Scientist: The target is Hypoxic response protein 1 from Bacillota: MTTVREVMTQDVKACAPHDPVTAAAKLMRDINCGSVPVCQENRVMGMITDRDIVLNCVADGKDCNTVHCHDCMTKDVITCSPDTDIHECARMMADHQIRRIIVVENNNMVGICAIGDLATVNVYVDEAGAALSEISNQVH

The starting minibinder is: SGSSKLATIEADLAEIRRAVAEFYILIGEAHAGKATSKDIEKGLKALDKLMRKFPDYDQEMWQALKKSLKKWYKKLKKLEQ

Co-folded model of the target and the binder:
Amino acid sequence: MTTVREVMTQDVKACAPHDPVTAAAKLMRDINCGSVPVCQENRVMGMITDRDIVLNCVADGKDCNTVHCHDCMTKDVITCSPDTDIHECARMMADHQIRRIIVVENNNMVGICAIGDLATVNVYVDEAGAALSEISNQVH
Amino acid sequence: SGSSKLATIEADLAEIRRAVAEFYILIGEAHAGKATSKDIEKGLKALDKLMRKFPDYDQEMWQALKKSLKKWYKKLKKLEQ
């Protein structure tokens, strides 16, 4: 059994709840990802996504330089434990149509697992492909 | 194996995500007084190209970006006259 702990990224780039939304936007651009955790110290407060920025800030005509991450973020964060089996992690990504899952242990963020991390494990390429195919229906 | 298909899907999503980030960063620059109507026009052309390439991707998000960029274009053109 390969666990999330074995494949996850431990150096997680996150923004603080009172950071301006533009800080999260720049992280997304720099990392080339669609979501970043919103954390106070090691505790996960939420996840801010590119969709959140567009629909909750841009669409409302709000200034992303002054709106805070906690005002824009998704509070219903999908998380897993470091001991989660990577097959289950891939299923969670497919079911929730997400590509990154925050890894939480004892209420602290300890890592983040991206769908690409799962694809690097040869045994689980087909499951990662199935998850991406579900997500890609929205691209095509 | 599905590795080649995964790479193609990942590349497409990365292209979309990077472009979307540039759009809302541009809109933030407009709020800060750091963008011209010409910058917004270039953004609208890039958005149109992206929407043609990925017509089924998150239409709600595409329309929100388009509406915002059009509003800023009109506002900045008026200010620049």

Every structure here is a prediction, and every effect on binding is computed from those models rather than measured.

The first candidate is Y57T. The binder's Tyr57, in a loop, lies against target Gln138 and Val139 and shares a backbone hydrogen bond with Gln138. Would the mutation hurt the binder's grip?

Colleague: Yes, it is predicted to weaken binding greatly compared with the start, which remains our reference. No reliable complex emerges. Threonine could still make the backbone bond, so losing the ring's packing is a plausible cause.

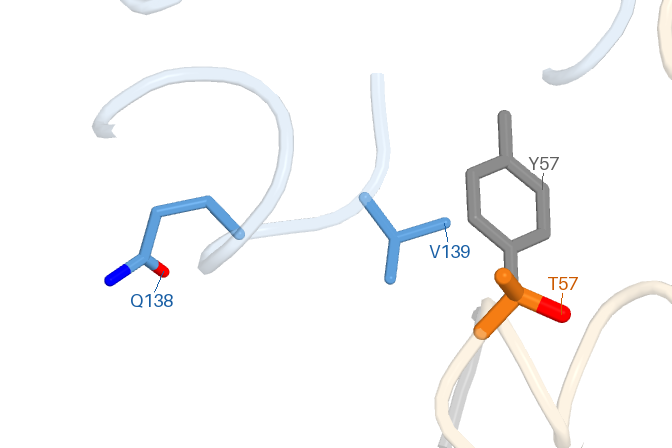
Y57T near target Gln138 and Val139, with the old side chain gray, the new one orange and target residues blue. In every panel, a dashed line is a polar contact in that particular model; some don't hold up in repeat predictions, and the text doesn't count them.

Scientist: In the same binder loop, Asp58 forms a salt bridge with target Arg51. Relative to the reference, would D58L be expected to raise or lower binding?

Colleague: Lower it, most likely, and by a lot. The binder cannot be placed with confidence. Leucine has no charge to offer Arg51, which suggests that the salt bridge matters.

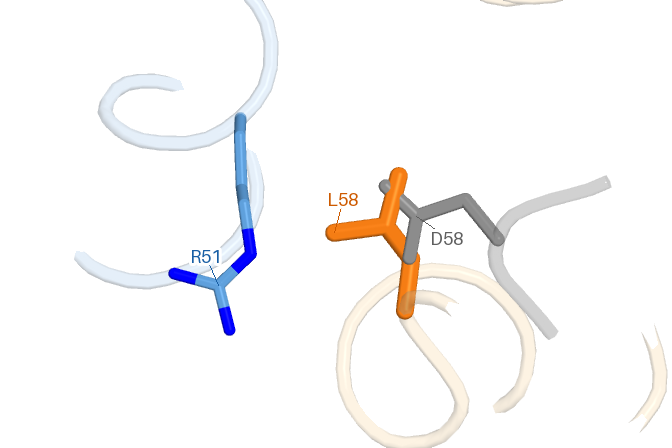
D58L beside target Arg51.

Scientist: His31, on binder helix 1, hydrogen-bonds to the backbone of target Lys62 and rests against Asp63. Claim: H31Q and the reference bind about equally. True or false?

Colleague: False; the candidate is predicted to bind worse. Glutamine keeps the hydrogen bond but loses the Asp63 contact. A flat ring may fit this target loop better than a flexible amide.

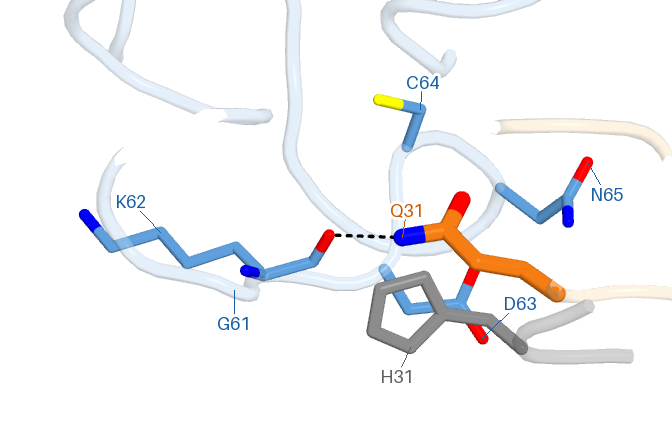
H31Q beside the target stretch from Gly61 to Asn65.

Scientist: Ser3, early in binder helix 1, only grazes target Val125. With S3M, would you call the result a stronger or weaker binder?

Colleague: Stronger, by prediction, and it becomes the reference. Methionine settles against Val125, probably because its long nonpolar side chain can cover a hydrophobic surface that serine hardly reaches.

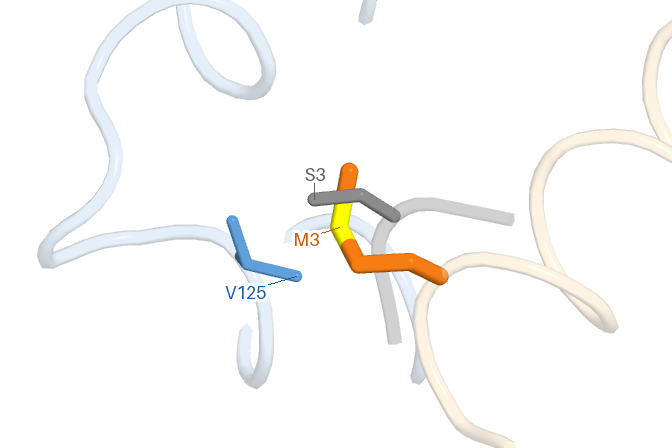
S3M beside target Val125.

Scientist: E10L/A32V changes binder helix 1, where Glu10 forms a salt bridge with target Arg99 and Ala32 brushes target Asn65. Would the pair hurt the grip?

Colleague: Yes, modelled binding is far weaker, with no dependable arrangement of the complex. Losing the charge pair is a reasonable suspect, but valine is also less suited to a helix than alanine. The two effects cannot be separated.

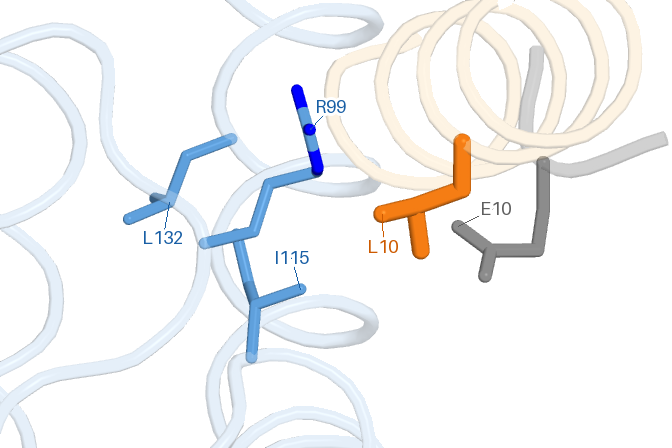
E10L among target Arg99, Ile115 and Leu132.

Scientist: Ile9, on binder helix 1, leans on target Leu132. Would I9E be expected to raise or lower binding?

Colleague: Raise it, most likely, so I9E joins S3M in the reference. Glutamate still touches Leu132, and that unchanged contact does not explain the gain.

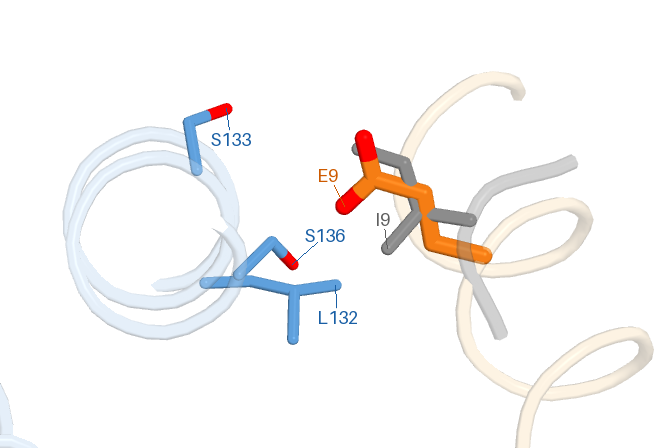
I9E near target Leu132, Ser133 and Ser136.

Scientist: Arg18, midway along binder helix 1, makes only glancing contact with target Asn32. Claim: R18L binds about as well as the reference. True or false?

Colleague: False; its computed binding is worse. Leucine does pick up a contact with target Arg29, but this polar patch may prefer a side chain capable of hydrogen bonding.

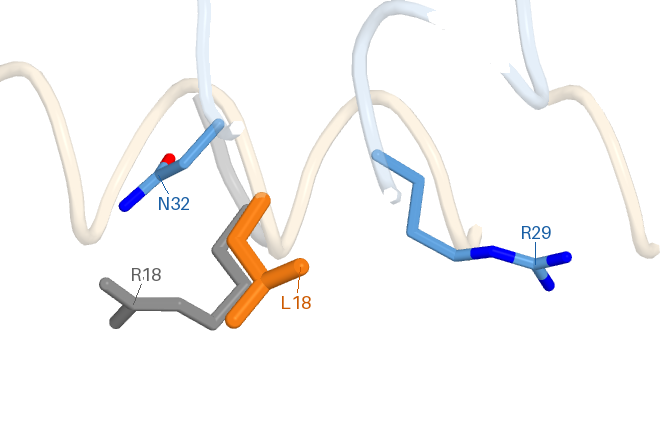
R18L near target Arg29 and Asn32.

Scientist: The binder's Met3 covers target Val125, while its His31 engages the target's Lys62 backbone and Asp63. Would M3R/H31A make a stronger or weaker binder?

Colleague: Much weaker, in the prediction, and no trustworthy placement is found. Arginine brings charge to a hydrophobic spot, and alanine removes both a ring and its hydrogen bond. Either or both could be responsible.

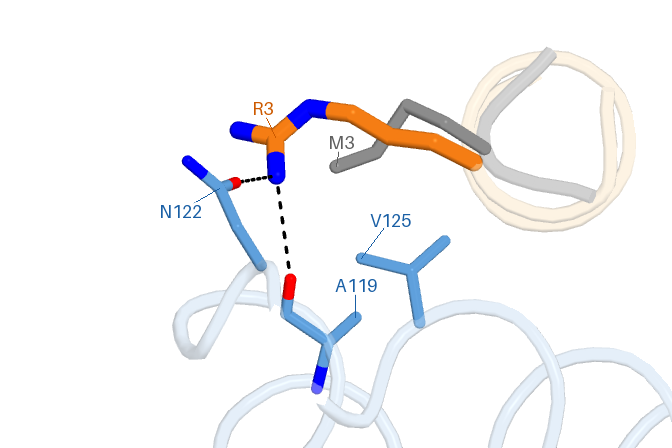
M3R near target Ala119, Asn122 and Val125.

Scientist: With S3M/I9E in place, binder His31 still meets the target's Lys62 backbone and Asp63. Would H31Q hurt the grip in this setting?

Colleague: Yes, it is again expected to weaken binding. This time glutamine bonds to the backbones of target Lys62 and Cys64 and keeps the Asp63 contact. Lost contacts therefore cannot explain both glutamine results; the ring's shape or rigidity might.

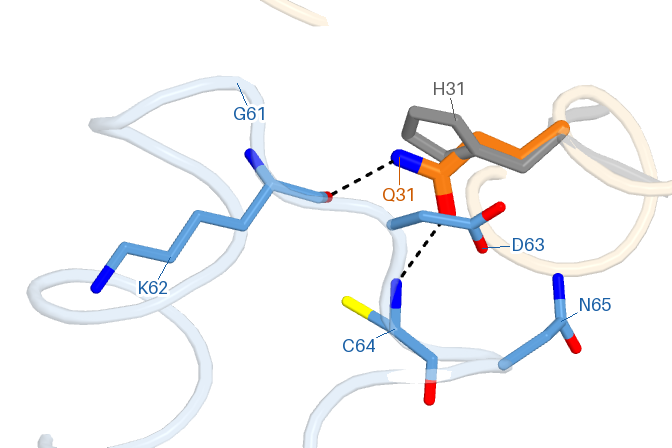
H31Q with target Gly61, Lys62, Asp63, Cys64 and Asn65.

Scientist: On binder helix 1, Arg17 touches target Cys33 and Gly34 and sits near the positive Arg99. The binder's Tyr24 lies against target Ala25, Asp50 and Ile53. Would R17A/Y24I be expected to raise or lower binding?

Colleague: Raise it, most likely, by a large margin, and both mutations enter the reference. Ala17 keeps the Cys33 contact, while Ile24 retains tyrosine's partners and adds target Val54. The binder's Arg18 now lies along target Arg29 and hydrogen-bonds to its backbone and to Asn32. Relief of charge repulsion and a more compact side chain at 24 may let the helix seat better, though neither mutation can be credited alone.

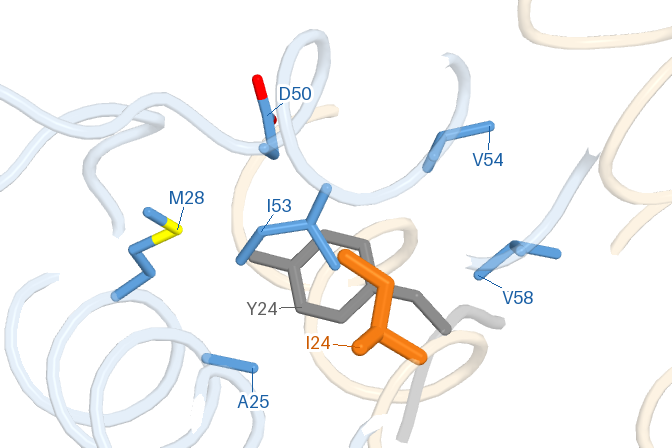
Y24I among target Ala25, Met28, Asp50, Ile53, Val54 and Val58.

Scientist: Leu65, on binder helix 3, contacts target Val54. Claim: L65Y and the reference bind about equally. True or false?

Colleague: False; the candidate is modelled to bind worse. Tyrosine also contacts Val54, so the contacts give no clear reason. Its bulk and polar hydroxyl may suit this nonpolar spot less well.

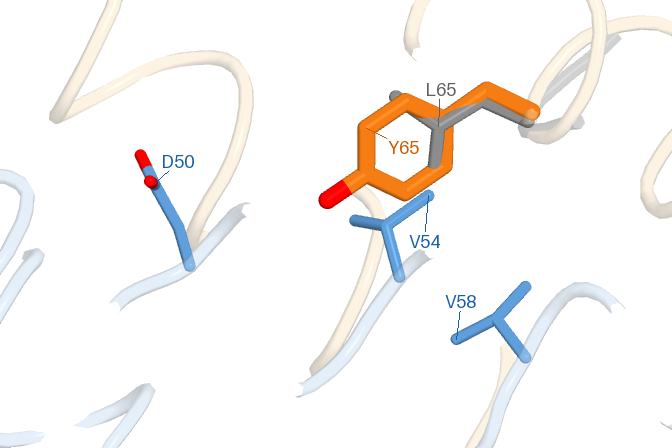
L65Y near target Asp50, Val54 and Val58.

Scientist: The binder's Ile24 nestles among target Ala25, Asp50, Ile53 and Val54. With I24L, would you call the binder stronger or weaker?

Colleague: Neither; predicted binding is comparable, and the reference keeps isoleucine. Leucine meets the same residues, and binder Asp58 gains packing against target Arg51. The site seems to accept either branching pattern at this size.

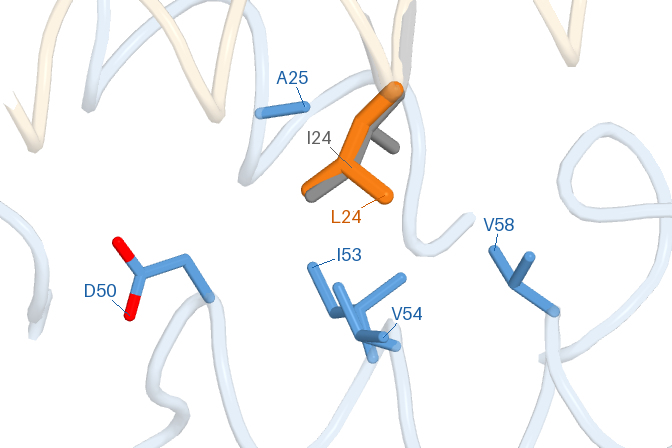
I24L among target Ala25, Asp50, Ile53, Val54 and Val58.

Scientist: In binder helix 1, Lys5 has no consistent target partner, and Leu6 touches target Leu132. Would K5V/L6Y hurt the grip?

Colleague: No, binding is expected to hold steady, and the reference stays. Val5 also lacks a lasting contact. Tyr6 instead meets target Ile115, Gly116 and Ala119, hydrogen-bonding to the Gly116 backbone. These contacts may simply compensate for leaving Leu132.

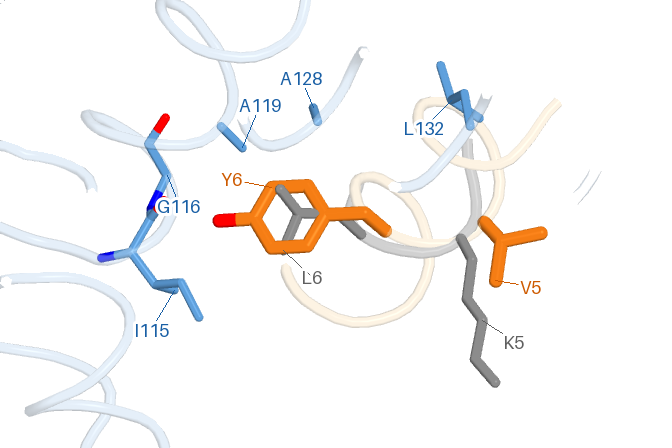
K5V/L6Y with target Ile115, Gly116, Ala119, Ala128 and Leu132.

Scientist: Binder His31 holds the target's Lys62 backbone and sits against Asp63. Would H31Y be expected to raise or lower binding?

Colleague: Neither; predicted binding is about unchanged, so histidine stays. Tyrosine bonds to the backbones of target Gly61 and Lys62 and rests on Lys62 and Asp63. Taken with the glutamine results, this suggests a preference for a ring that can hydrogen-bond.

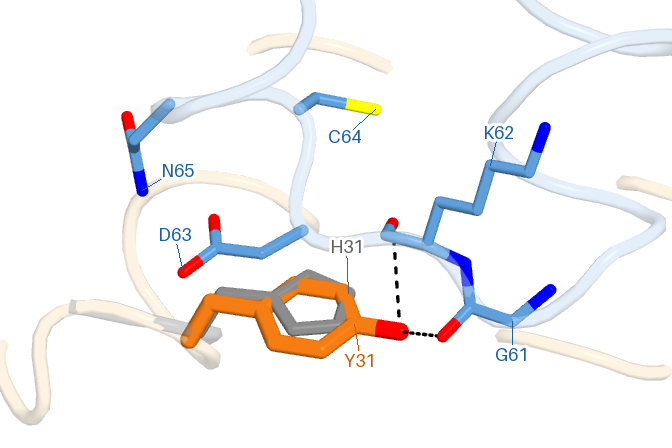
H31Y beside the target stretch from Gly61 to Asn65.

Scientist: Ile25, on binder helix 1, lies across target Ala25, Lys26 and Arg29. Claim: I25M and the reference bind about equally. True or false?

Colleague: True, about equally in the models, and it is not carried forward. Methionine keeps those partners, while binder Glu10 picks up target Ile115. Either nonpolar side chain can presumably cover the alanine and the hydrocarbon stems of lysine and arginine.

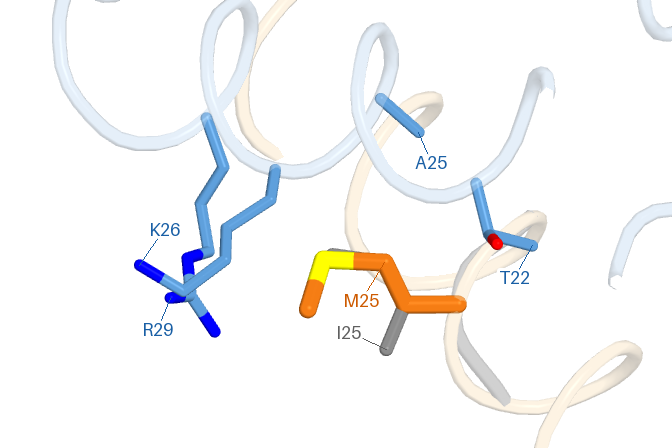
I25M near target Thr22, Ala25, Lys26 and Arg29.

Scientist: The binder's Ile24 contacts target Ala25, Asp50, Ile53 and Val54, and its Ser68, on helix 3, skims target Val58. Would I24F/S68F give a stronger or weaker binder?

Colleague: Weaker, as predicted. Phe24 adds Val58 to the existing contacts, and Phe68 reaches target Val58 and Gly61. Meanwhile, binder Met61 trades target Arg51 for Asp50. Two large rings around Val58 may crowd the interface, although their separate effects are unknown.

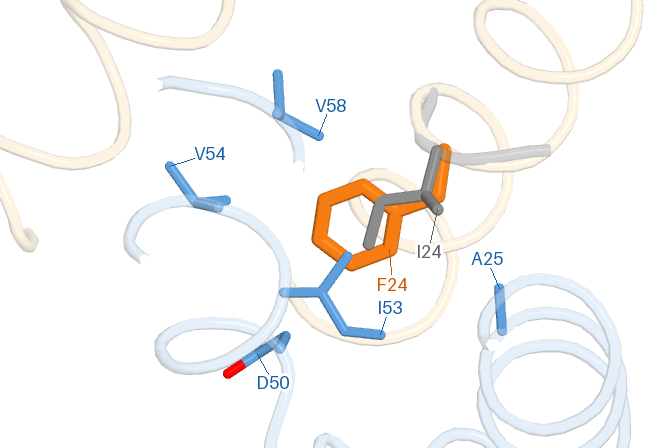
I24F among target Ala25, Asp50, Ile53, Val54 and Val58.

Scientist: S68D changes only that binder serine, with its faint contact to target Val58. Would it hurt the grip?

Colleague: No, computed binding holds steady, and the reference keeps serine. Aspartate makes fuller contact with Val58, but a charged group probably gains little against a nonpolar side chain.

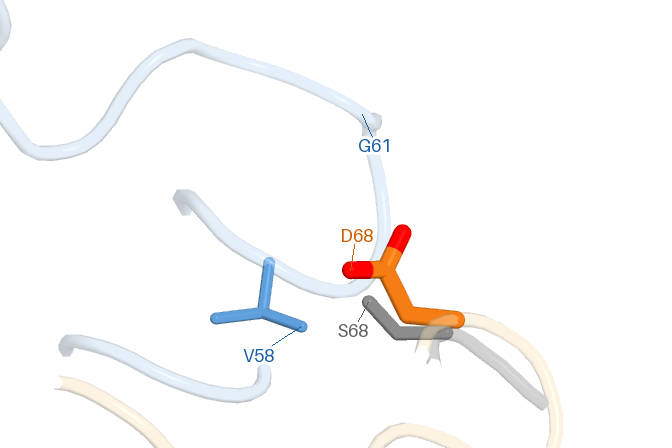
S68D near target Val58 and Gly61.

Scientist: Which candidate is best overall?

Colleague: The one carrying S3M/I9E/R17A/Y24I, which has a confidently modelled interface and is predicted to bind far better than the start: SGMSKLATEEADLAEIARAVAEFIILIGEAHAGKATSKDIEKGLKALDKLMRKFPDYDQEMWQALKKSLKKWYKKLKKLEQ

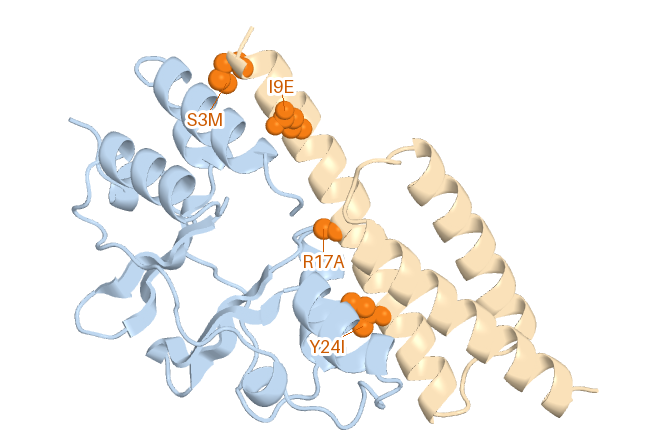
The whole final complex, with the target pale blue, the binder pale orange and the side chains changed by S3M/I9E/R17A/Y24I as orange spheres.

Scientist: So what does this target want from a binder?

Colleague: The predictions favor acidic residues facing the target's arginines. In the best design, binder Glu9 and Glu10 pair with Arg99, with Glu9 also hydrogen-bonding to target Ser136, while binder Asp58 and Glu60 pair with Arg51.

They also favor medium-sized nonpolar side chains on the binder: methionine at 3 against target Val125, isoleucine or leucine at 24 against Ile53 and Val54, isoleucine or methionine at 25 over Ala25, and leucine at 65 against Val54. For the target's polar groups, they favor arginine at binder position 18 and histidine or tyrosine at 31. Tyrosine is preferred over threonine at 57, although it is not among the best design's main contacts. Alanine at 17, assessed only alongside Ile24, removes a positive charge near target Arg99.

The models argue against removing the binder's charge at 58, and possibly at 10, and against glutamine at 31, leucine at 18, tyrosine at 65 or paired phenylalanines at 24 and 68. Added contacts often bring no predicted gain, so matching each patch in size and charge appears to matter more than touching more of the target.